The DNA-binding protein HU from the Parcubacteria group presents a site of mixed chemistry. Nonpolar side chains on its helices lie among glutamates and a lysine, next to glycine-rich loops and a strand with exposed backbone. A binder has to cover the nonpolar surface without leaving the neighboring polar groups short of partners.

Target sequence: MLLRFPGWGFKIPLVINKRSSIIKKSLYIKMNKQSLVEVVYGKLGGTKTQAEEIVDMMIGSIVSELRNGGEVSIAGLGIFSVKQRAARMARNPKTGEQVSVAATKVPKFRAAKALKDAVKG

Starting minibinder, 94 residues: EGPARRAVRRIRRIARSHVRAAERAARIAERARRRGGRRRRRRLRRAAVTMIISARFETLLRVLSLPFPPSPAAMSVLLSAFRRKKSILDRVSQ

All structures and effects here are computed, not measured, and come from comparing predicted interfaces. Each variant is judged against the parent sequence, meaning the best design up to that point. The binder meets the target through helix 2, helix 3 and the loop between them. Substitutions always refer to the binder.

With Ile11Arg and Pro72Ala, computed binding falls sharply, and the variant has no reliable placement on the target. In the parent sequence, Ile11 in helix 1 only grazes target Leu44, while Pro72 at the start of helix 3 rests on target Gly46. Either the added charge or the loss of proline's rigidity could be responsible.

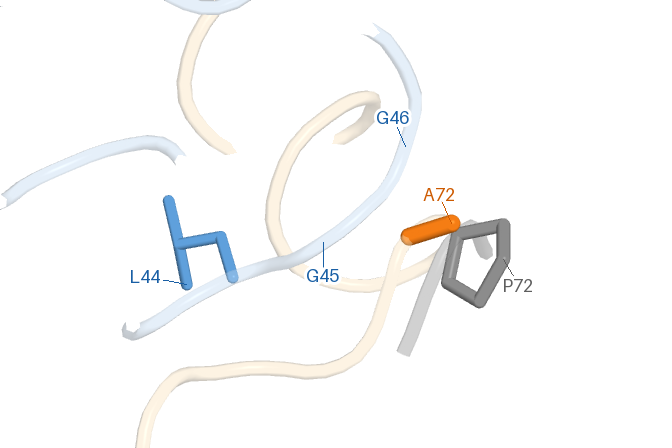
Pro72Ala is laid onto the parent's pose near target Leu44, Gly45 and Gly46, with the old side chain gray, the new one orange and target residues blue. Only one of the repeated predictions is pictured each time, with dashes for its possible hydrogen bonds; the discussion ignores those that don't recur across predictions.

Ser65Gly with Pro72Gly comes out far behind in the prediction, again without a dependable pose. Ser65, at the end of helix 2, has no lasting target contact, and both glycines add flexibility around the connecting loop. The two variants lacking Pro72 suggest that its ring matters, although neither isolates it.

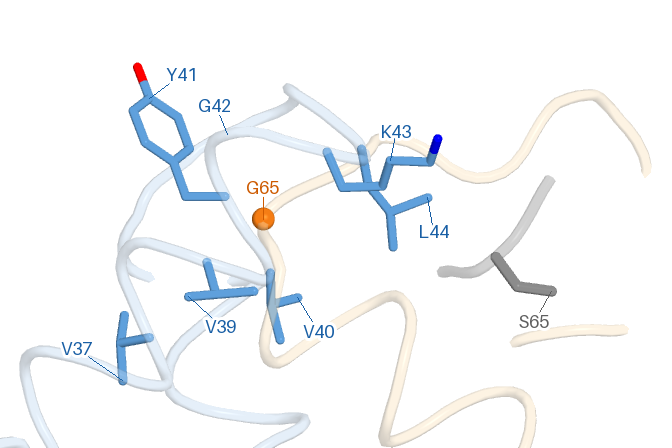
Ser65Gly is overlaid on the parent's pose beside the target stretch from Val39 to Leu44.

Arg46Ser and Ser76Gln together raise computed binding. In helix 2, Arg46 hydrogen-bonds to the backbone of target Gly69 and lies against Gly70, whereas serine only skims that region. In helix 3, Ser76 has no steady partner, but the longer glutamine reaches target Gln50 and forms a hydrogen bond. Binder Arg56 also gains one to the backbone of target Met57. The amide pairing is a plausible contributor, though the effects cannot be separated. Both substitutions enter the parent sequence.

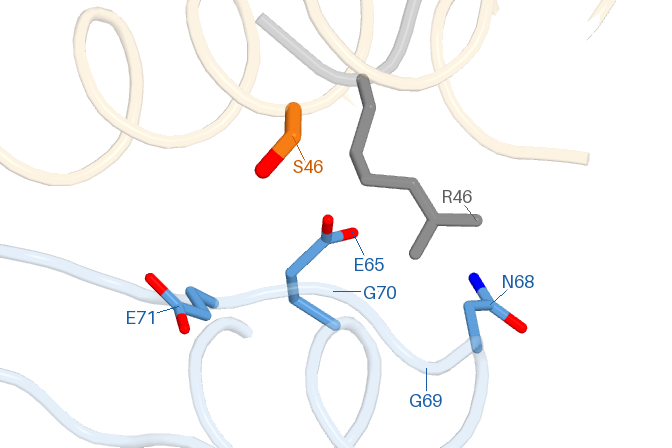
Arg46Ser is shown with target Glu65, Gly69, Gly70 and Glu71.

Met75Phe with Leu79Ile sends computed binding far down and leaves the pose unresolved. Both positions lie in helix 3, where Met75 fits among target Leu44, Gly46, Gln50, Ala51 and Ile54, and Leu79 covers target Gln50 and Glu53. A rigid ring may not follow this surface as methionine does, and isoleucine's branch near the backbone is less suited to a helix.

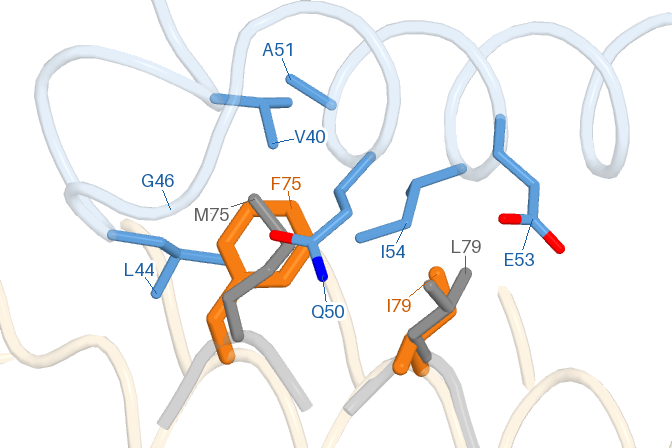
Met75Phe and Leu79Ile are shown with target Leu44, Gln50, Ala51, Glu53 and Ile54.

The variant carrying Phe57Tyr and Arg83Gln finishes far behind in the prediction. Phe57 in helix 2 contacts target Met58, Ile62 and Ile74; tyrosine loses Ile62 and brings a hydroxyl into nonpolar surroundings. In helix 3, the salt bridge from Arg83 to target Glu53 becomes a neutral hydrogen bond. Each change could weaken the modelled interface.

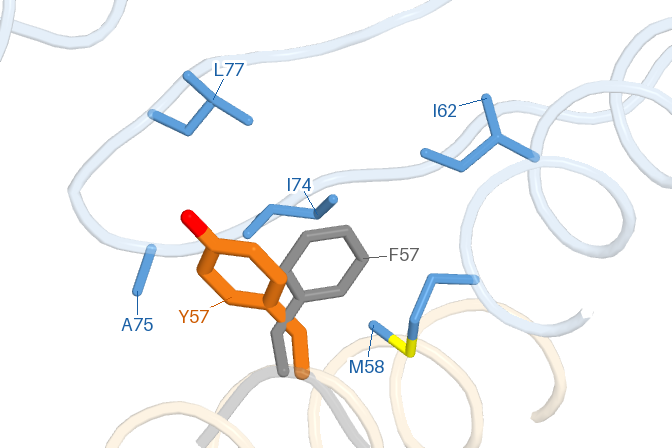
Phe57Tyr is shown among target Met58, Ile62 and Ile74.

Computed binding also drops steeply with Leu60Gln and Arg83Lys, for which no trustworthy pose emerges. Leu60 in helix 2 lies against target Ile54 and Met58, which offer little to a polar amide. Lysine keeps the charge that Arg83 presents to target Glu53, but is shorter and has a different hydrogen-bonding geometry. The share of each is unknown.

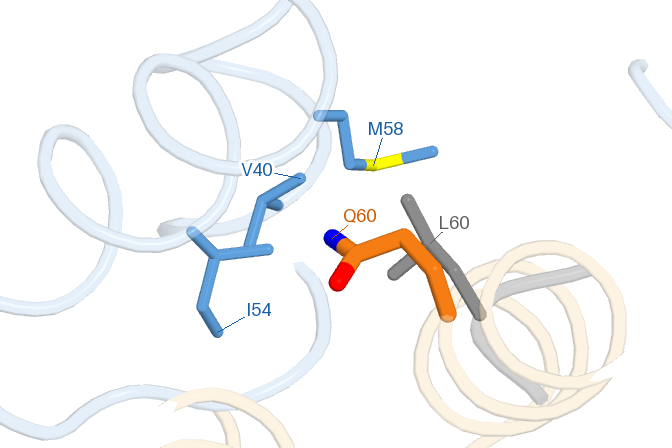
Leu60Gln is superimposed on the parent's pose near target Val40, Ile54 and Met58.

Pro70Gln combined with Phe82Tyr comes out well behind in the prediction, with its placement uncertain. Pro70 only brushes the target from Gly42 to Gly45, but may help shape the binder's loop. Phe82 in helix 3 sits on target Ile54, Met57 and Met58, where burying a hydroxyl would probably be costly.

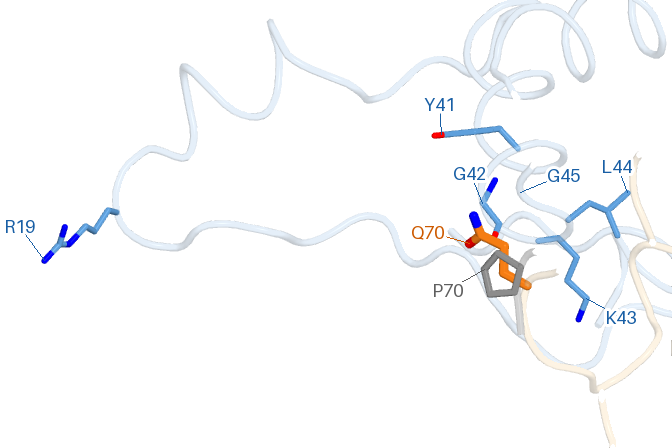
Pro70Gln is shown beside target Gly42, Lys43, Leu44 and Gly45.

For Met75Phe with Gln94Ile, computed binding is far lower and no convincing pose is found. Gln94 is the binder's last residue and has no consistent target contact. Suspicion therefore falls mainly on the loss of methionine's fit between target Leu44 and Ala51.

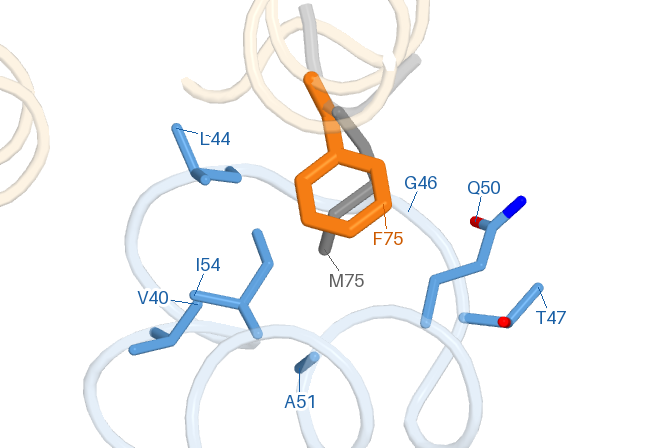
Met75Phe is shown with target Leu44, Gly46, Gln50, Ala51 and Ile54.

Ile53Glu with Met75Phe produces a large fall in computed binding, and the binder again lacks a settled position. Ile53 in helix 2 contacts target Ser61 and Val72, so glutamate would put a charge on a partly nonpolar patch. Phe75 has now fared badly alongside three different substitutions, which implicates the ring and leaves the separate cost of Glu53 in the binder uncertain.

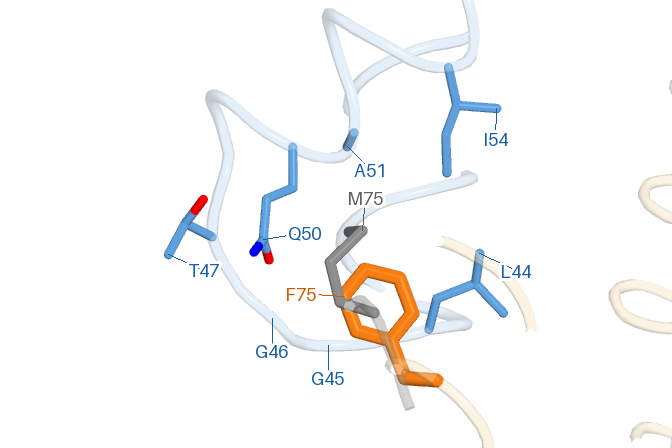
Met75Phe is shown near target Leu44, Gly45, Gly46 and Ala51.

Leu60Tyr and Val63Asp put the design far behind in the prediction, with no credible pose. In helix 2, Leu60 meets target Ile54 and Met58, and Val63 meets target Leu44. Tyrosine adds bulk and aspartate adds charge where aliphatic groups touch. Both replacements of Leu60 introduce polarity, a possible common cause, though neither is tested alone.

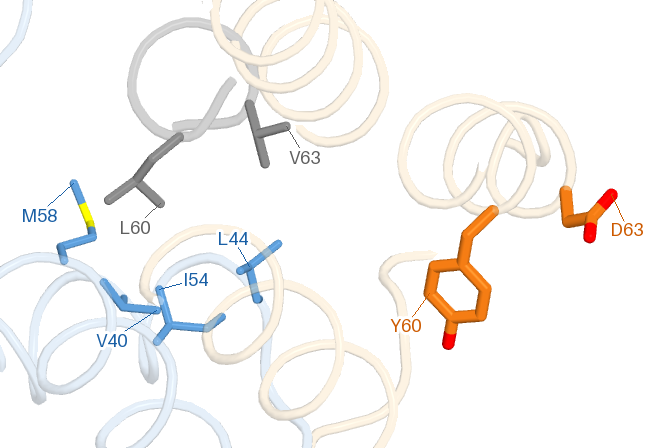
Leu60Tyr and Val63Asp are laid onto the parent's pose with target Val40, Leu44, Ile54 and Met58.

Thr50Ser with Arg56Met, both in helix 2, raises computed binding by a wide margin. Ser50 keeps threonine's hydrogen bond to the backbone of target Glu71 and adds one to the backbone of Ser73. Met56 gives up arginine's hydrogen bonds to target Met57 and Ser61 and makes only light contact. Elsewhere, binder Ile53 gains target Ile62, binder Leu64 gains target Val39, and binder Leu60 trades target Ile54 for Val40. A smaller hydroxyl-bearing residue and the removal of a charge near target methionines may let the helix seat better, but neither can claim the gain alone. Both are carried forward.

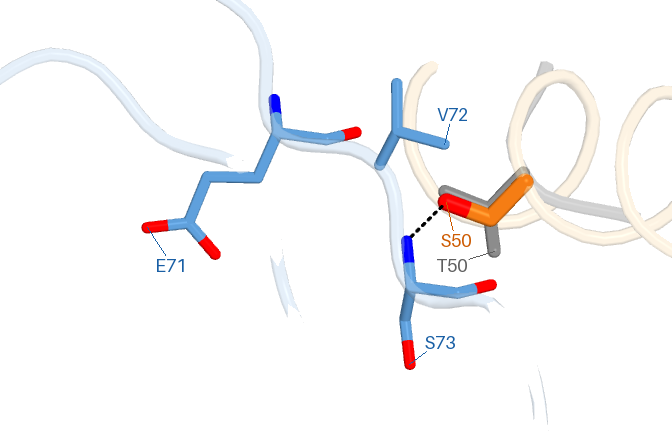
Thr50Ser is shown against target Glu71, Val72 and Ser73.

Glu1Pro with Gln76Arg leaves computed binding about level. The first residue has no steady target contact in either form. Arg76 loses the hydrogen bond to target Gln50, and binder Val63 and Leu78 lose touch with target Leu44. The Gln76 hydrogen bond thus appears dispensable in this background, and the parent sequence stands.

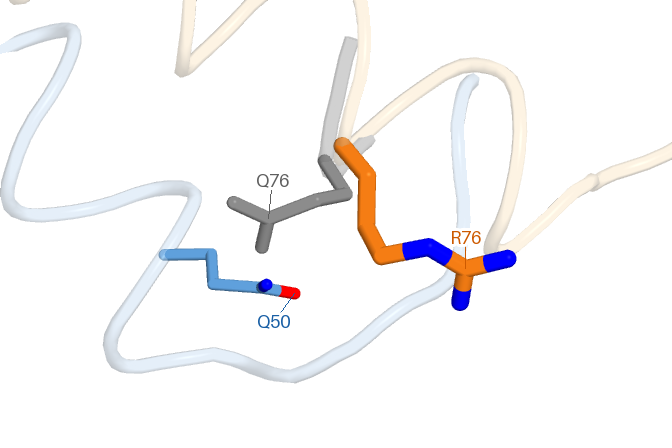
Gln76Arg is shown next to target Gln50.

Arg45Lys and Ser93Thr come out roughly even with the parent sequence in the prediction and are not adopted. Arg45 in helix 2 forms a salt bridge with target Glu65 that lysine does not maintain. Position 93, at the end of helix 3, only grazes that glutamate with either side chain. This peripheral salt bridge seems to add little, perhaps because water competes for it.

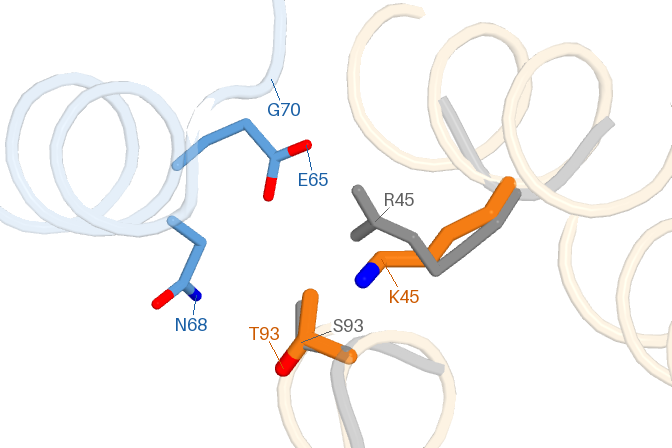
Arg45Lys and Ser93Thr are shown with target Glu65, Asn68 and Gly70.

Computed binding is essentially unchanged by Leu64Ile with Phe68Val, so the parent sequence is retained. Leu64 in helix 2 contacts target Phe10, Val39 and Lys43, of which isoleucine keeps only Lys43. In the loop, Phe68 covers target Lys43 and Leu44, while valine scarcely reaches Lys43. New contacts from binder Met56 to target Met58 and from binder Pro70 to target Leu44 may offset these losses.

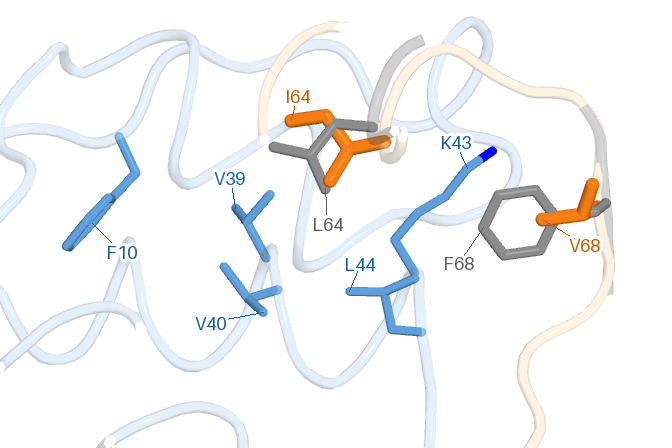
Leu64Ile and Phe68Val are shown with target Phe10, Val39, Lys43 and Leu44.

Ser50Asp with Pro70Leu falls far behind in the prediction. Aspartate cannot donate hydrogen bonds as the serine hydroxyl can, and the links to the backbone of target Glu71 and Ser73 disappear. Leu70 gains a backbone hydrogen bond to target Lys43 and a contact with Leu44, but binder Ile53, Leu64 and Phe68 lose target Ile62, Val39 and Lys43, respectively. Losing the strand attachment is a likely cause, though the altered loop may contribute.

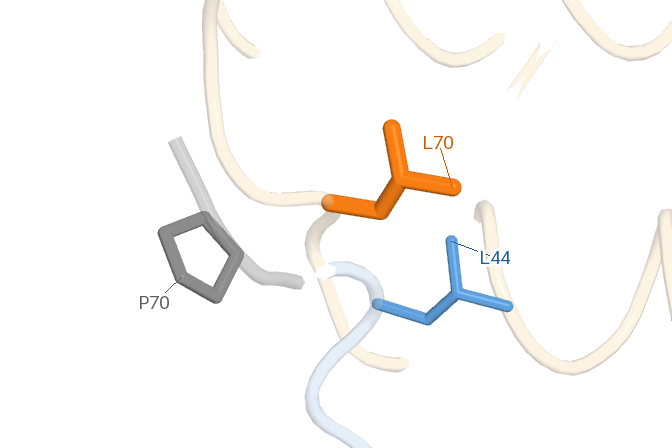
Pro70Leu is shown near target Leu44, with the old binder laid onto the new pose.

With Val49His and Leu79Asn, computed binding goes down. His49 in helix 2 keeps valine's contact with target Glu65 and adds a hydrogen bond, while the salt bridge from binder Arg45 is lost. Asn79 hydrogen-bonds to target Glu53 and the Gln50 backbone but gives up leucine's contact with Ile54. Binder Ile53 and Leu78 also lose target Ile62 and Leu44. The new polar bonds apparently do not repay the lost nonpolar packing.

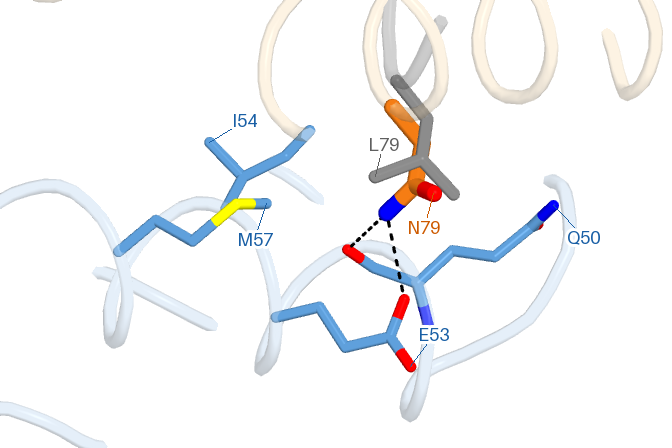
Leu79Asn is shown with target Gln50, Glu53, Ile54 and Met57.

Ser54Thr and Val63Leu, both in helix 2, lower computed binding substantially. Thr54 preserves serine's hydrogen bond to the backbone of target Ser73, while Leu63 loses valine's contact with target Leu44 and only brushes Lys43. Target Ile54 gains a contact with binder Met75 and loses one with binder Leu79. These modest shifts do not explain so large a drop.

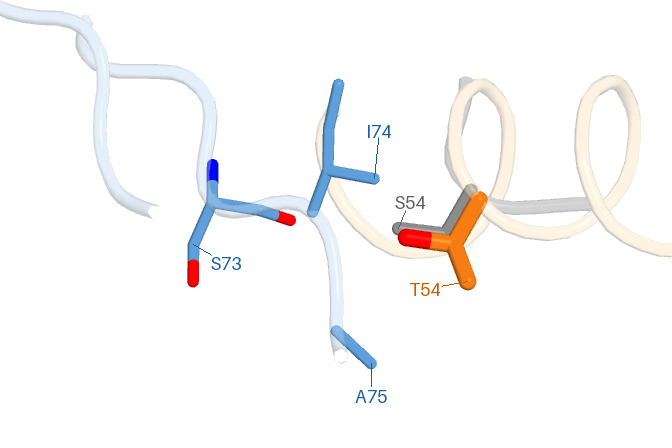
Ser54Thr is shown beside target Ser73, Ile74 and Ala75.

The best design overall carries Arg46Ser, Thr50Ser, Arg56Met and Ser76Gln. It comes out far ahead of the starting design in the prediction, and its interface is modelled with confidence.

Final sequence: EGPARRAVRRIRRIARSHVRAAERAARIAERARRRGGRRRRRRLRSAAVSMIISAMFETLLRVLSLPFPPSPAAMQVLLSAFRRKKSILDRVSQ

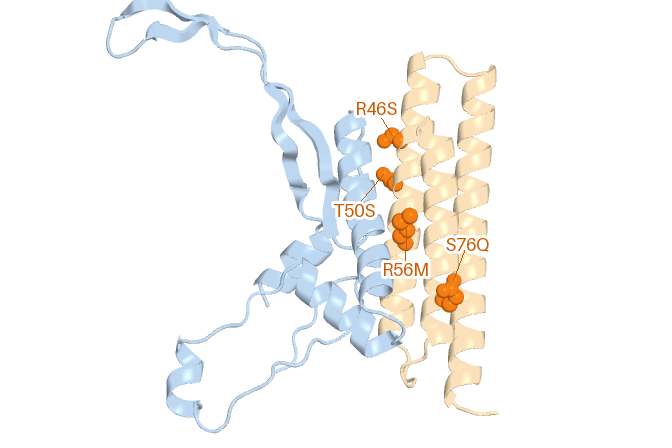
The whole final complex is shown with the target pale blue, the binder pale orange and the side chains that differ from the start as orange spheres.

For this target, the predictions favor a closely fitted nonpolar core. Binder Ile53 and Phe57 cover target Ile62 and Ile74, binder Leu60 and Phe82 meet target Met58, and binder Leu79 and Phe82 cover target Ile54. Val63 and a flexible Met75 fit against target Leu44. Around this core, the predictions favor small hydroxyl side chains at binder positions 50 and 54 to bond with the target strand, methionine at 56, and arginine at 83 opposite target Glu53. The loop bonds to target Lys43 and Leu44 through its backbone, and the best designs keep Pro70 and Pro72. Binder positions 45, 64, 68 and 76 appear more tolerant.

The predictions disfavor polar or charged groups in the core, phenylalanine at 75 and aspartate at 50, and even the conservative pair at 54 and 63 fares poorly. Because all substitutions come in pairs, these preferences remain inferences, with the case against Phe75 the best supported.